A phenylalanine near the start of a helix stands out on this face of the target, a nucleotidyltransferase domain-containing protein. A histidine and a tyrosine follow it, and acidic residues lie elsewhere in the site. All structures and binding outcomes here come from a structure prediction model, and none has been measured in an assay.

The target sequence is MVERSRRPHAQDGRQEAEEVISRIVKVIEQRYRPESIILFGSHAYGTPTEESDIDLLIVKRTRKPFHERYAEVSGLIRDVRRGWAVSTFVISPSELRERLRMGDQFLTEVMSRGRRLYGPEGVPPAG

The starting design, a 64-residue minibinder, is MTAEERARRSSKRMRSHRRFFRFPLRSQIRRGSSAEEIASLLREMVEVARENGVDPVAFLREVL

Folding the sequences together gives this model.
Amino acid sequence: MVERSRRPHAQDGRQEAEEVISRIVKVIEQRYRPESIILFGSHAYGTPTEESDIDLLIVKRTRKPFHERYAEVSGLIRDVRRGWAVSTFVISPSELRERLRMGDQFLTEVMSRGRRLYGPEGVPPAG
Amino acid sequence: MTAEERARRSSKRMRSHRRFFRFPLRSQIRRGSSAEEIASLLREMVEVARENGVDPVAFLREVL
Repeated sequence: MVERSRRPHAQDGRQEAEEVISRIVKVIEQRYRPESIILFGSHAYGTPTEESDIDLLIVKRTRKPFHERYAEVSGLIRDVRRGWAVSTFVISPSELRERLRMGDQFLTEVMSRGRRLYGPEGVPPAG
Repeated sequence: MTAEERARRSSKRMRSHRRFFRFPLRSQIRRGSSAEEIASLLREMVEVARENGVDPVAFLREVL
């Protein structure tokens, strides 16, 4: 059987992206055990292209430095992202509350426009 | 791929990273955080740039 191009039609690519996002979220939920996962950026509220990153904000209680959090999550999802570019950002609940309290416009946008893919409803914003 | 095309793709990949680090870096500078605190954040940003295969100096300049 002749192998077809690995670039699907635009409609199939959108569905493929949703399937990859679901697999990534499940791995993070099961292996990293965060408080919540929020999808943001073009896949949540923009017009994603084939080159658009899947952007995830991950809320996780931790005292590790950011680069260690990033490395850990990147390692967990490497085999399931299937060539998709995924950007993960791990923030602790206290860091998130403080940045929101101080007027961080980026995180305010993520928390107001993002899609929560995992986590209890009512995880408080600032408080 | 030309240097210009490589730089453009690198900039597109790092947009969310720039947004994530911009507020905390600028806040530390504005509040007069210690040199040690600011250096620690800059080191984290350098590691992020390395993990993404981008020039750390260019990344730092784009965040500021």

That phenylalanine is target F66. The binder's second helix meets it and target H67 and Y70, while the first reaches across to target D55, F89 and F106. Each candidate makes swaps in the parent, the best binder so far.

S16K+R31E comes out behind in the prediction. In the first helix, K16 trades serine's hydrogen bond to target D55 for a salt bridge, but gives up packing on target F40 and F89. E31 largely leaves target M102, and binder N52 loses its hydrogen bond to target Y70. Either swap could be responsible.

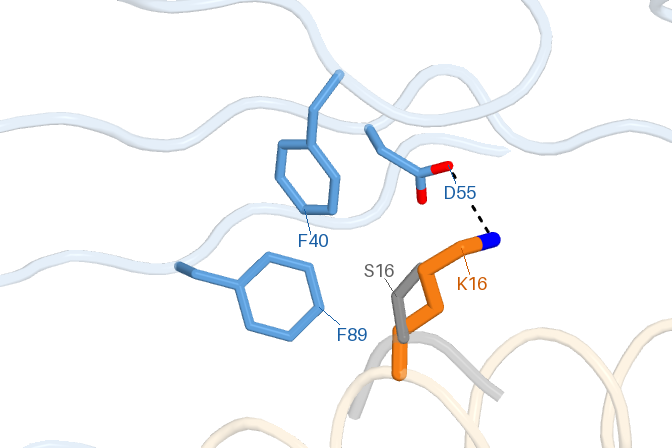
S16K beside target F40, D55 and F89, with the old side chain gray, the new one orange and target residues blue. Each close-up shows one of several predicted models, with close polar atoms joined by dashes; the text goes by what most predictions agree on, which may be fewer bonds.

F23G+E51D is predicted to bind more weakly than the starting design. Glycine removes a first-helix ring that lay against target M102, G103 and D104. In the second helix, binder D51 still meets target Y70, but binder E44 loses packing on target H67. Reduced surface contact may explain the result.

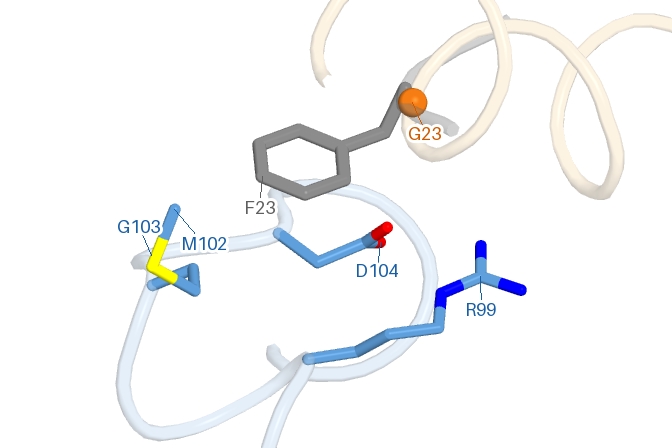
F23G with target R99, M102, G103 and D104.

S16K+P24A gives a predicted gain and becomes the parent. K16 again pairs with target D55, while A24 hardly reaches target R99, where proline had rested. The binder shifts: its R13 forms a salt bridge with target D53, and its F20 and F21 leave target F66. Removing a helix-straining proline may help the basic residues settle against the acidic patch, though neither swap is tested alone.

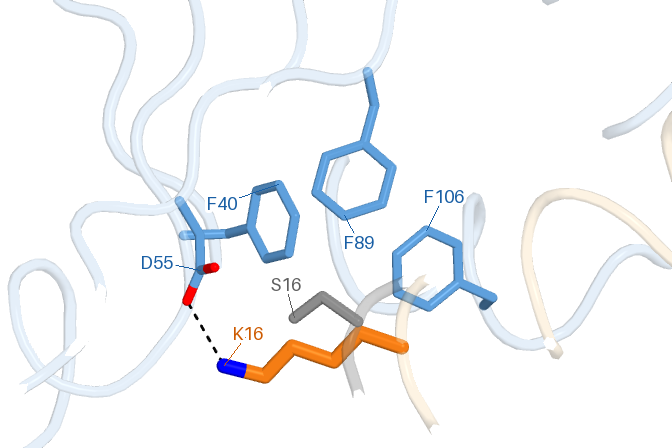
S16K with target F40, D55, F89 and F106.

With Q28Y+R43M, predicted affinity is far lower. Y28, in the first helix, contacts target F66 as glutamine did. M43, in the second, still lies against target H67 but cannot make arginine's hydrogen bond to it. That lost bond or the bulkier tyrosine could be the cost.

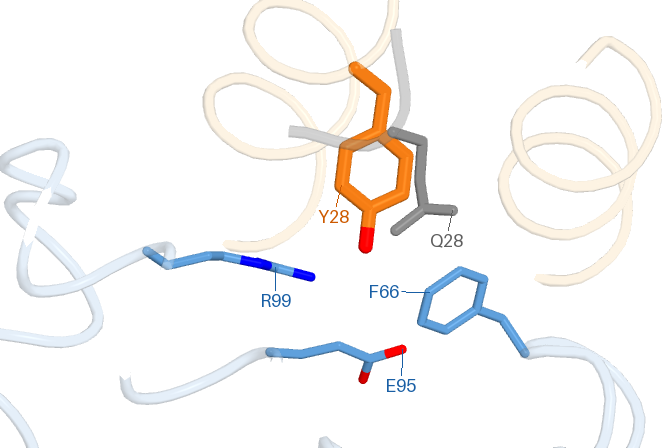
Q28Y with target F66, E95 and R99.

R19K+E44F brings a large predicted loss. K19 stays on target F106 but drops the salt bridge to target E109. F44 meets the same target rings as glutamate, F66, H67 and Y70, yet binder S40 and R43 lose their hydrogen bonds in that region. An added ring may crowd these polar contacts.

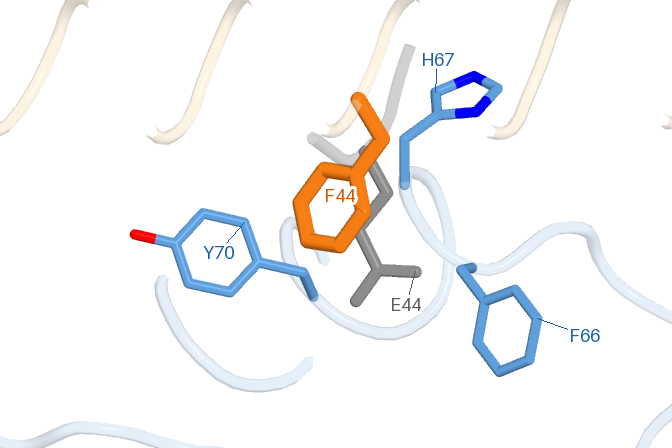
E44F with target F66, H67 and Y70.

A24E+E44Q leaves predicted affinity about the same, so the parent stays. E24 gains a salt bridge to target R99 and contact with target F66, while Q44 leaves F66 and binder S27 loses target R99 and M102. The changes may offset one another.

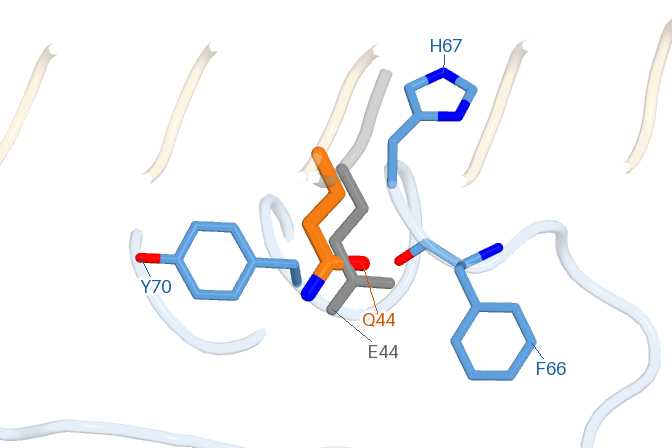
E44Q with target F66, H67 and Y70.

For R19Y+E44D, predicted affinity decreases sharply. Y19 exchanges the salt bridge to target E109 for a hydrogen bond to target D104 and wider packing, while the shorter D44 only grazes target H67 and Y70. The binder moves, and its R9 and R13 leave target E51 and D53. The new contacts apparently cannot repay those losses.

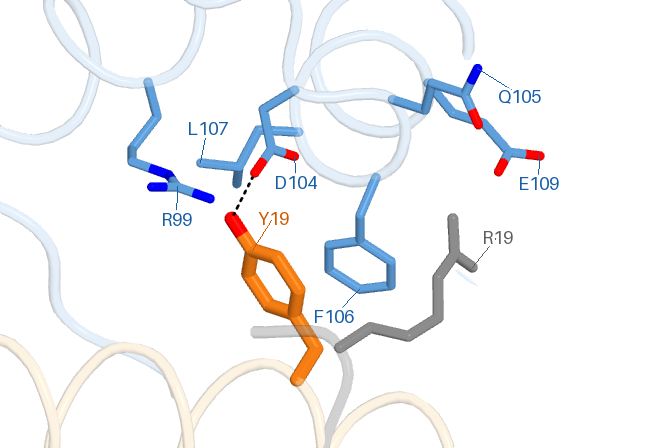
R19Y with target D104, F106, L107 and E109.

R9K+R13W comes out far behind in the prediction. In the parent, these first-helix arginines meet target E51 and D53. Tryptophan cannot keep the salt bridge to D53, but the model finds no reliable placement for this binder, so the new contacts cannot be read.

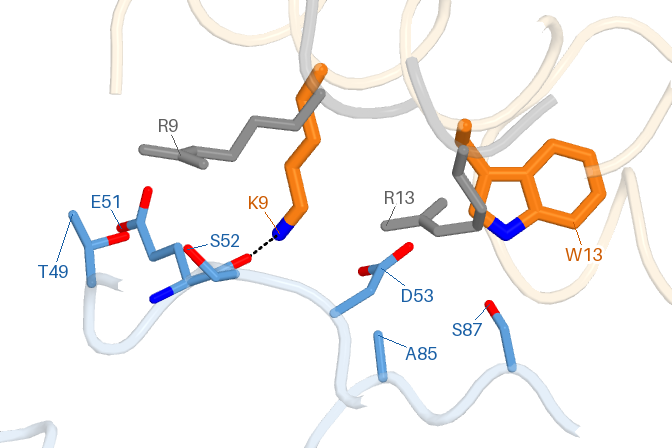
R9K+R13W with target E51, S52, D53 and S87.

F23G+E47M is predicted to bind more tightly and is carried forward as the parent. G23 again gives up most of the ring's contacts around target M102. In the second helix, M47 lies against both target H67 and Y70, where glutamate met only Y70. A flexible, nonpolar chain plausibly suits those rings. F23G accompanied a predicted loss earlier, which points toward methionine, although the parent also differs.

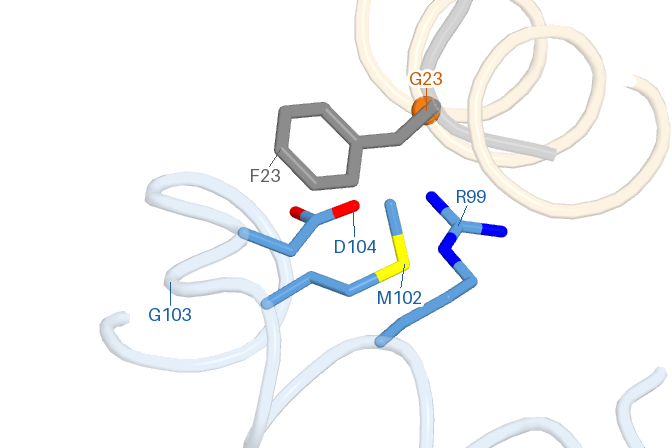
F23G with target R99, M102, G103 and D104.

Predicted affinity is much lower for M1H+S40W. The terminal methionine touched target E51, and S40, in the second helix, hydrogen-bonded to the backbone of target F66 and H67 and to H67's side chain. Neither replacement holds a stable contact. Tryptophan probably cannot fit where a small hydroxyl meets the start of a helix, though H1 may contribute.

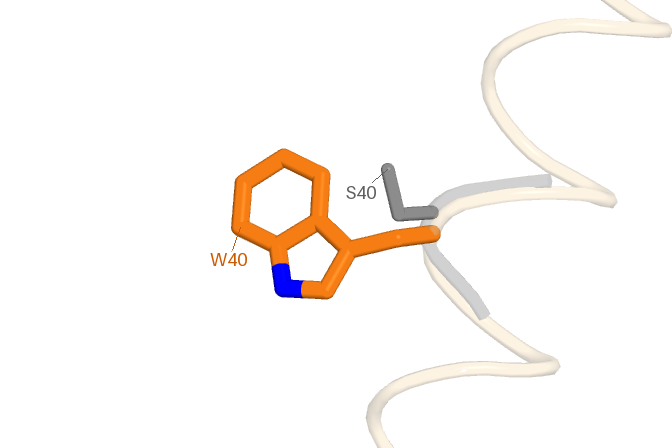
S40W, with the old binder laid onto the new pose and no target residue close enough to draw.

K12R+E44A makes no clear difference in the prediction, and the parent stands. Neither first-helix residue at 12 engages the target consistently. A44 keeps target F66 and H67 while losing Y70, suggesting that this position can do without its charge.

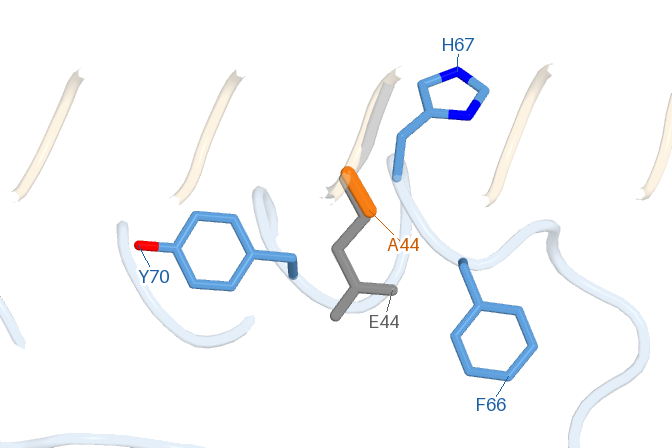
E44A with target F66, H67 and Y70.

E44A+E51D also comes out level in the prediction and is not kept. A44 behaves as before. Binder D51 retains the hydrogen bond to target Y70 but loses the one to target S74, which therefore seems dispensable.

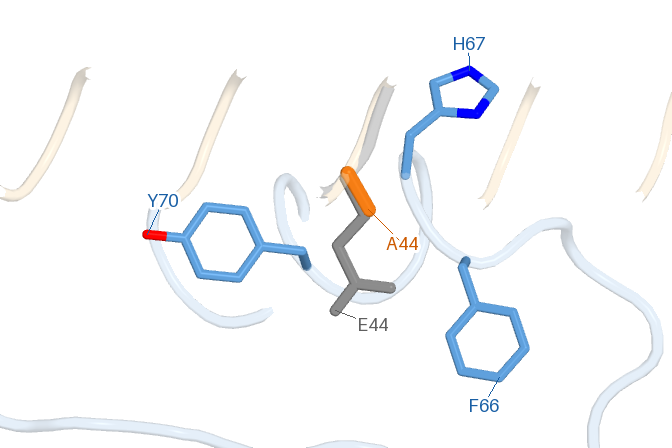
E44A beside target F66, H67 and Y70.

R13N+E44P produces a predicted loss. N13 hydrogen-bonds to target D53 and S87 in place of the salt bridge to D53. P44 meets the same rings as alanine did, but binder S40 loses its bond to the backbone of target F66. The missing charge could be responsible, as could proline distorting the second helix.

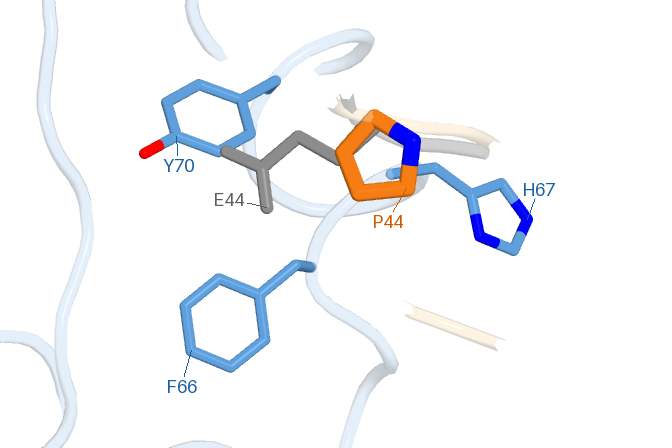
E44P with target F66, H67 and Y70.

With Q28I+E51S, predicted affinity holds steady and the parent remains. I28 rests on target F66 as glutamine did. Binder S51 loses the hydrogen bonds to both target Y70 and S74, so these appear to add little, unless isoleucine compensates.

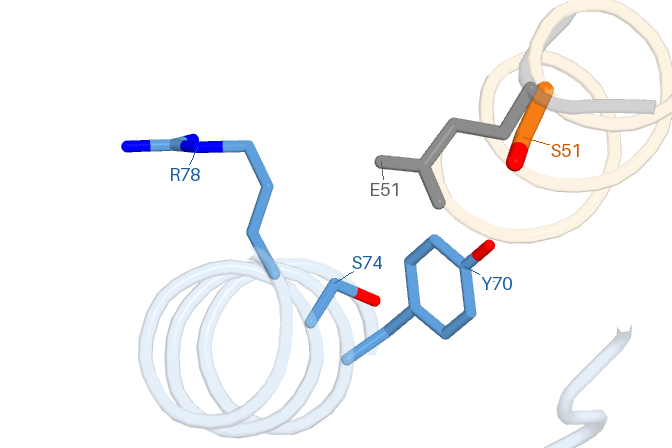
E51S with target Y70, S74 and R78.

R19S+E51D is predicted to bind about as tightly as the parent, which is retained. S19 touches target F106 without bridging to target E109, and binder D51 again bonds to target Y70. The E109 bridge thus looks optional. This casts suspicion on F44 and D44 in the earlier candidates that changed R19, without clearing K19 or Y19.

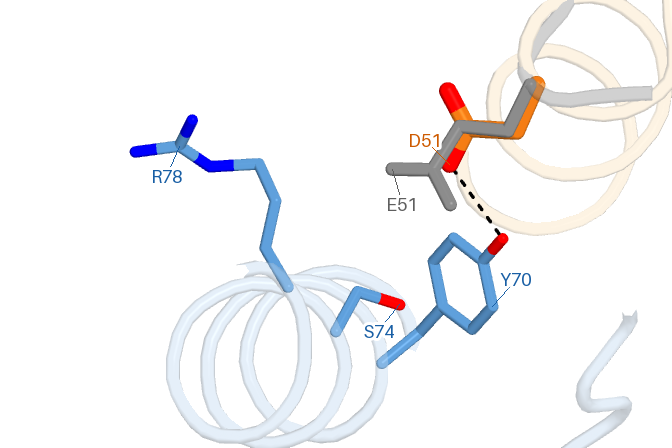
E51D with target Y70, S74 and R78.

R9Q+E44Q leaves the predicted affinity essentially unchanged and is set aside. Q9 still touches target E51 but loses the hydrogen bond to its backbone, and Q44 again keeps target H67 and Y70. Tolerance at 9 suggests that tryptophan was the larger problem in R9K+R13W.

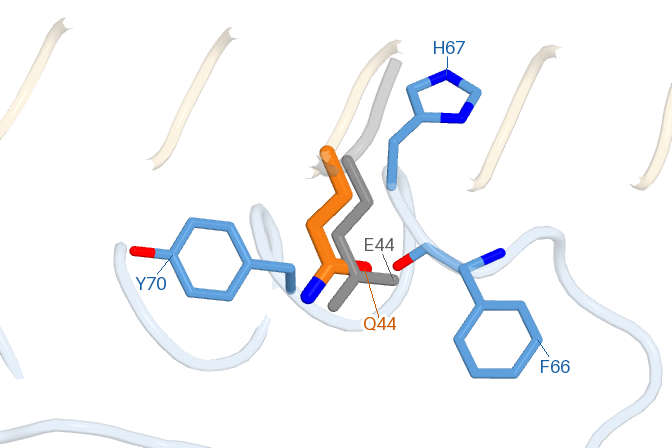
E44Q beside target F66, H67 and Y70.

The best design overall carries S16K+F23G+P24A+E47M. It comes out far ahead of the start in the prediction, with a confidently modelled interface.

Its sequence is MTAEERARRSSKRMRKHRRFFRGALRSQIRRGSSAEEIASLLREMVMVARENGVDPVAFLREVL

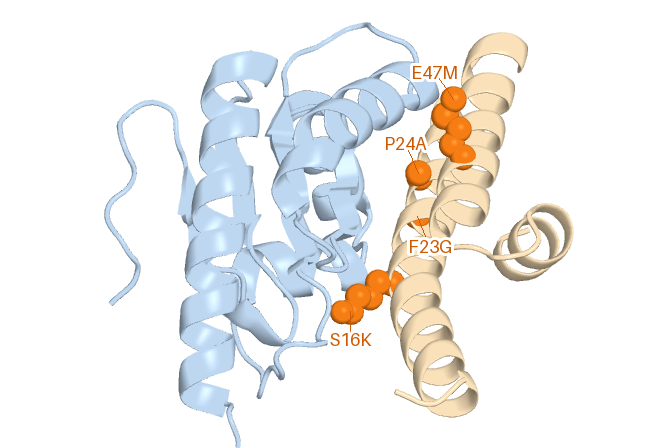
The final complex, with the target pale blue, the binder pale orange and side chains that differ from the start as orange spheres.

The predictions favor a binder that combines charge pairing with close packing, although paired swaps leave individual contributions uncertain. On the first helix, they favor basic residues at 13 and 16 facing target D53 and D55, with alanine rather than proline at 24. Binder H17 and F20 cover target F89, and F20 also meets target F106, but neither binder position is varied.

On the second helix, they favor a small hydroxyl at 40 for the backbone of target F66 and H67, arginine at 43 beside H67, and methionine at 47 across H67 and Y70. Position 44 accepts glutamate, glutamine or alanine, whereas phenylalanine, aspartate and proline there all accompany predicted losses. Binder positions 9, 12, 19 and 51 tolerate some change. Above all, the predictions argue against adding large rings: every candidate that introduces one, at 13, 19, 28, 40 or 44, falls far behind its parent.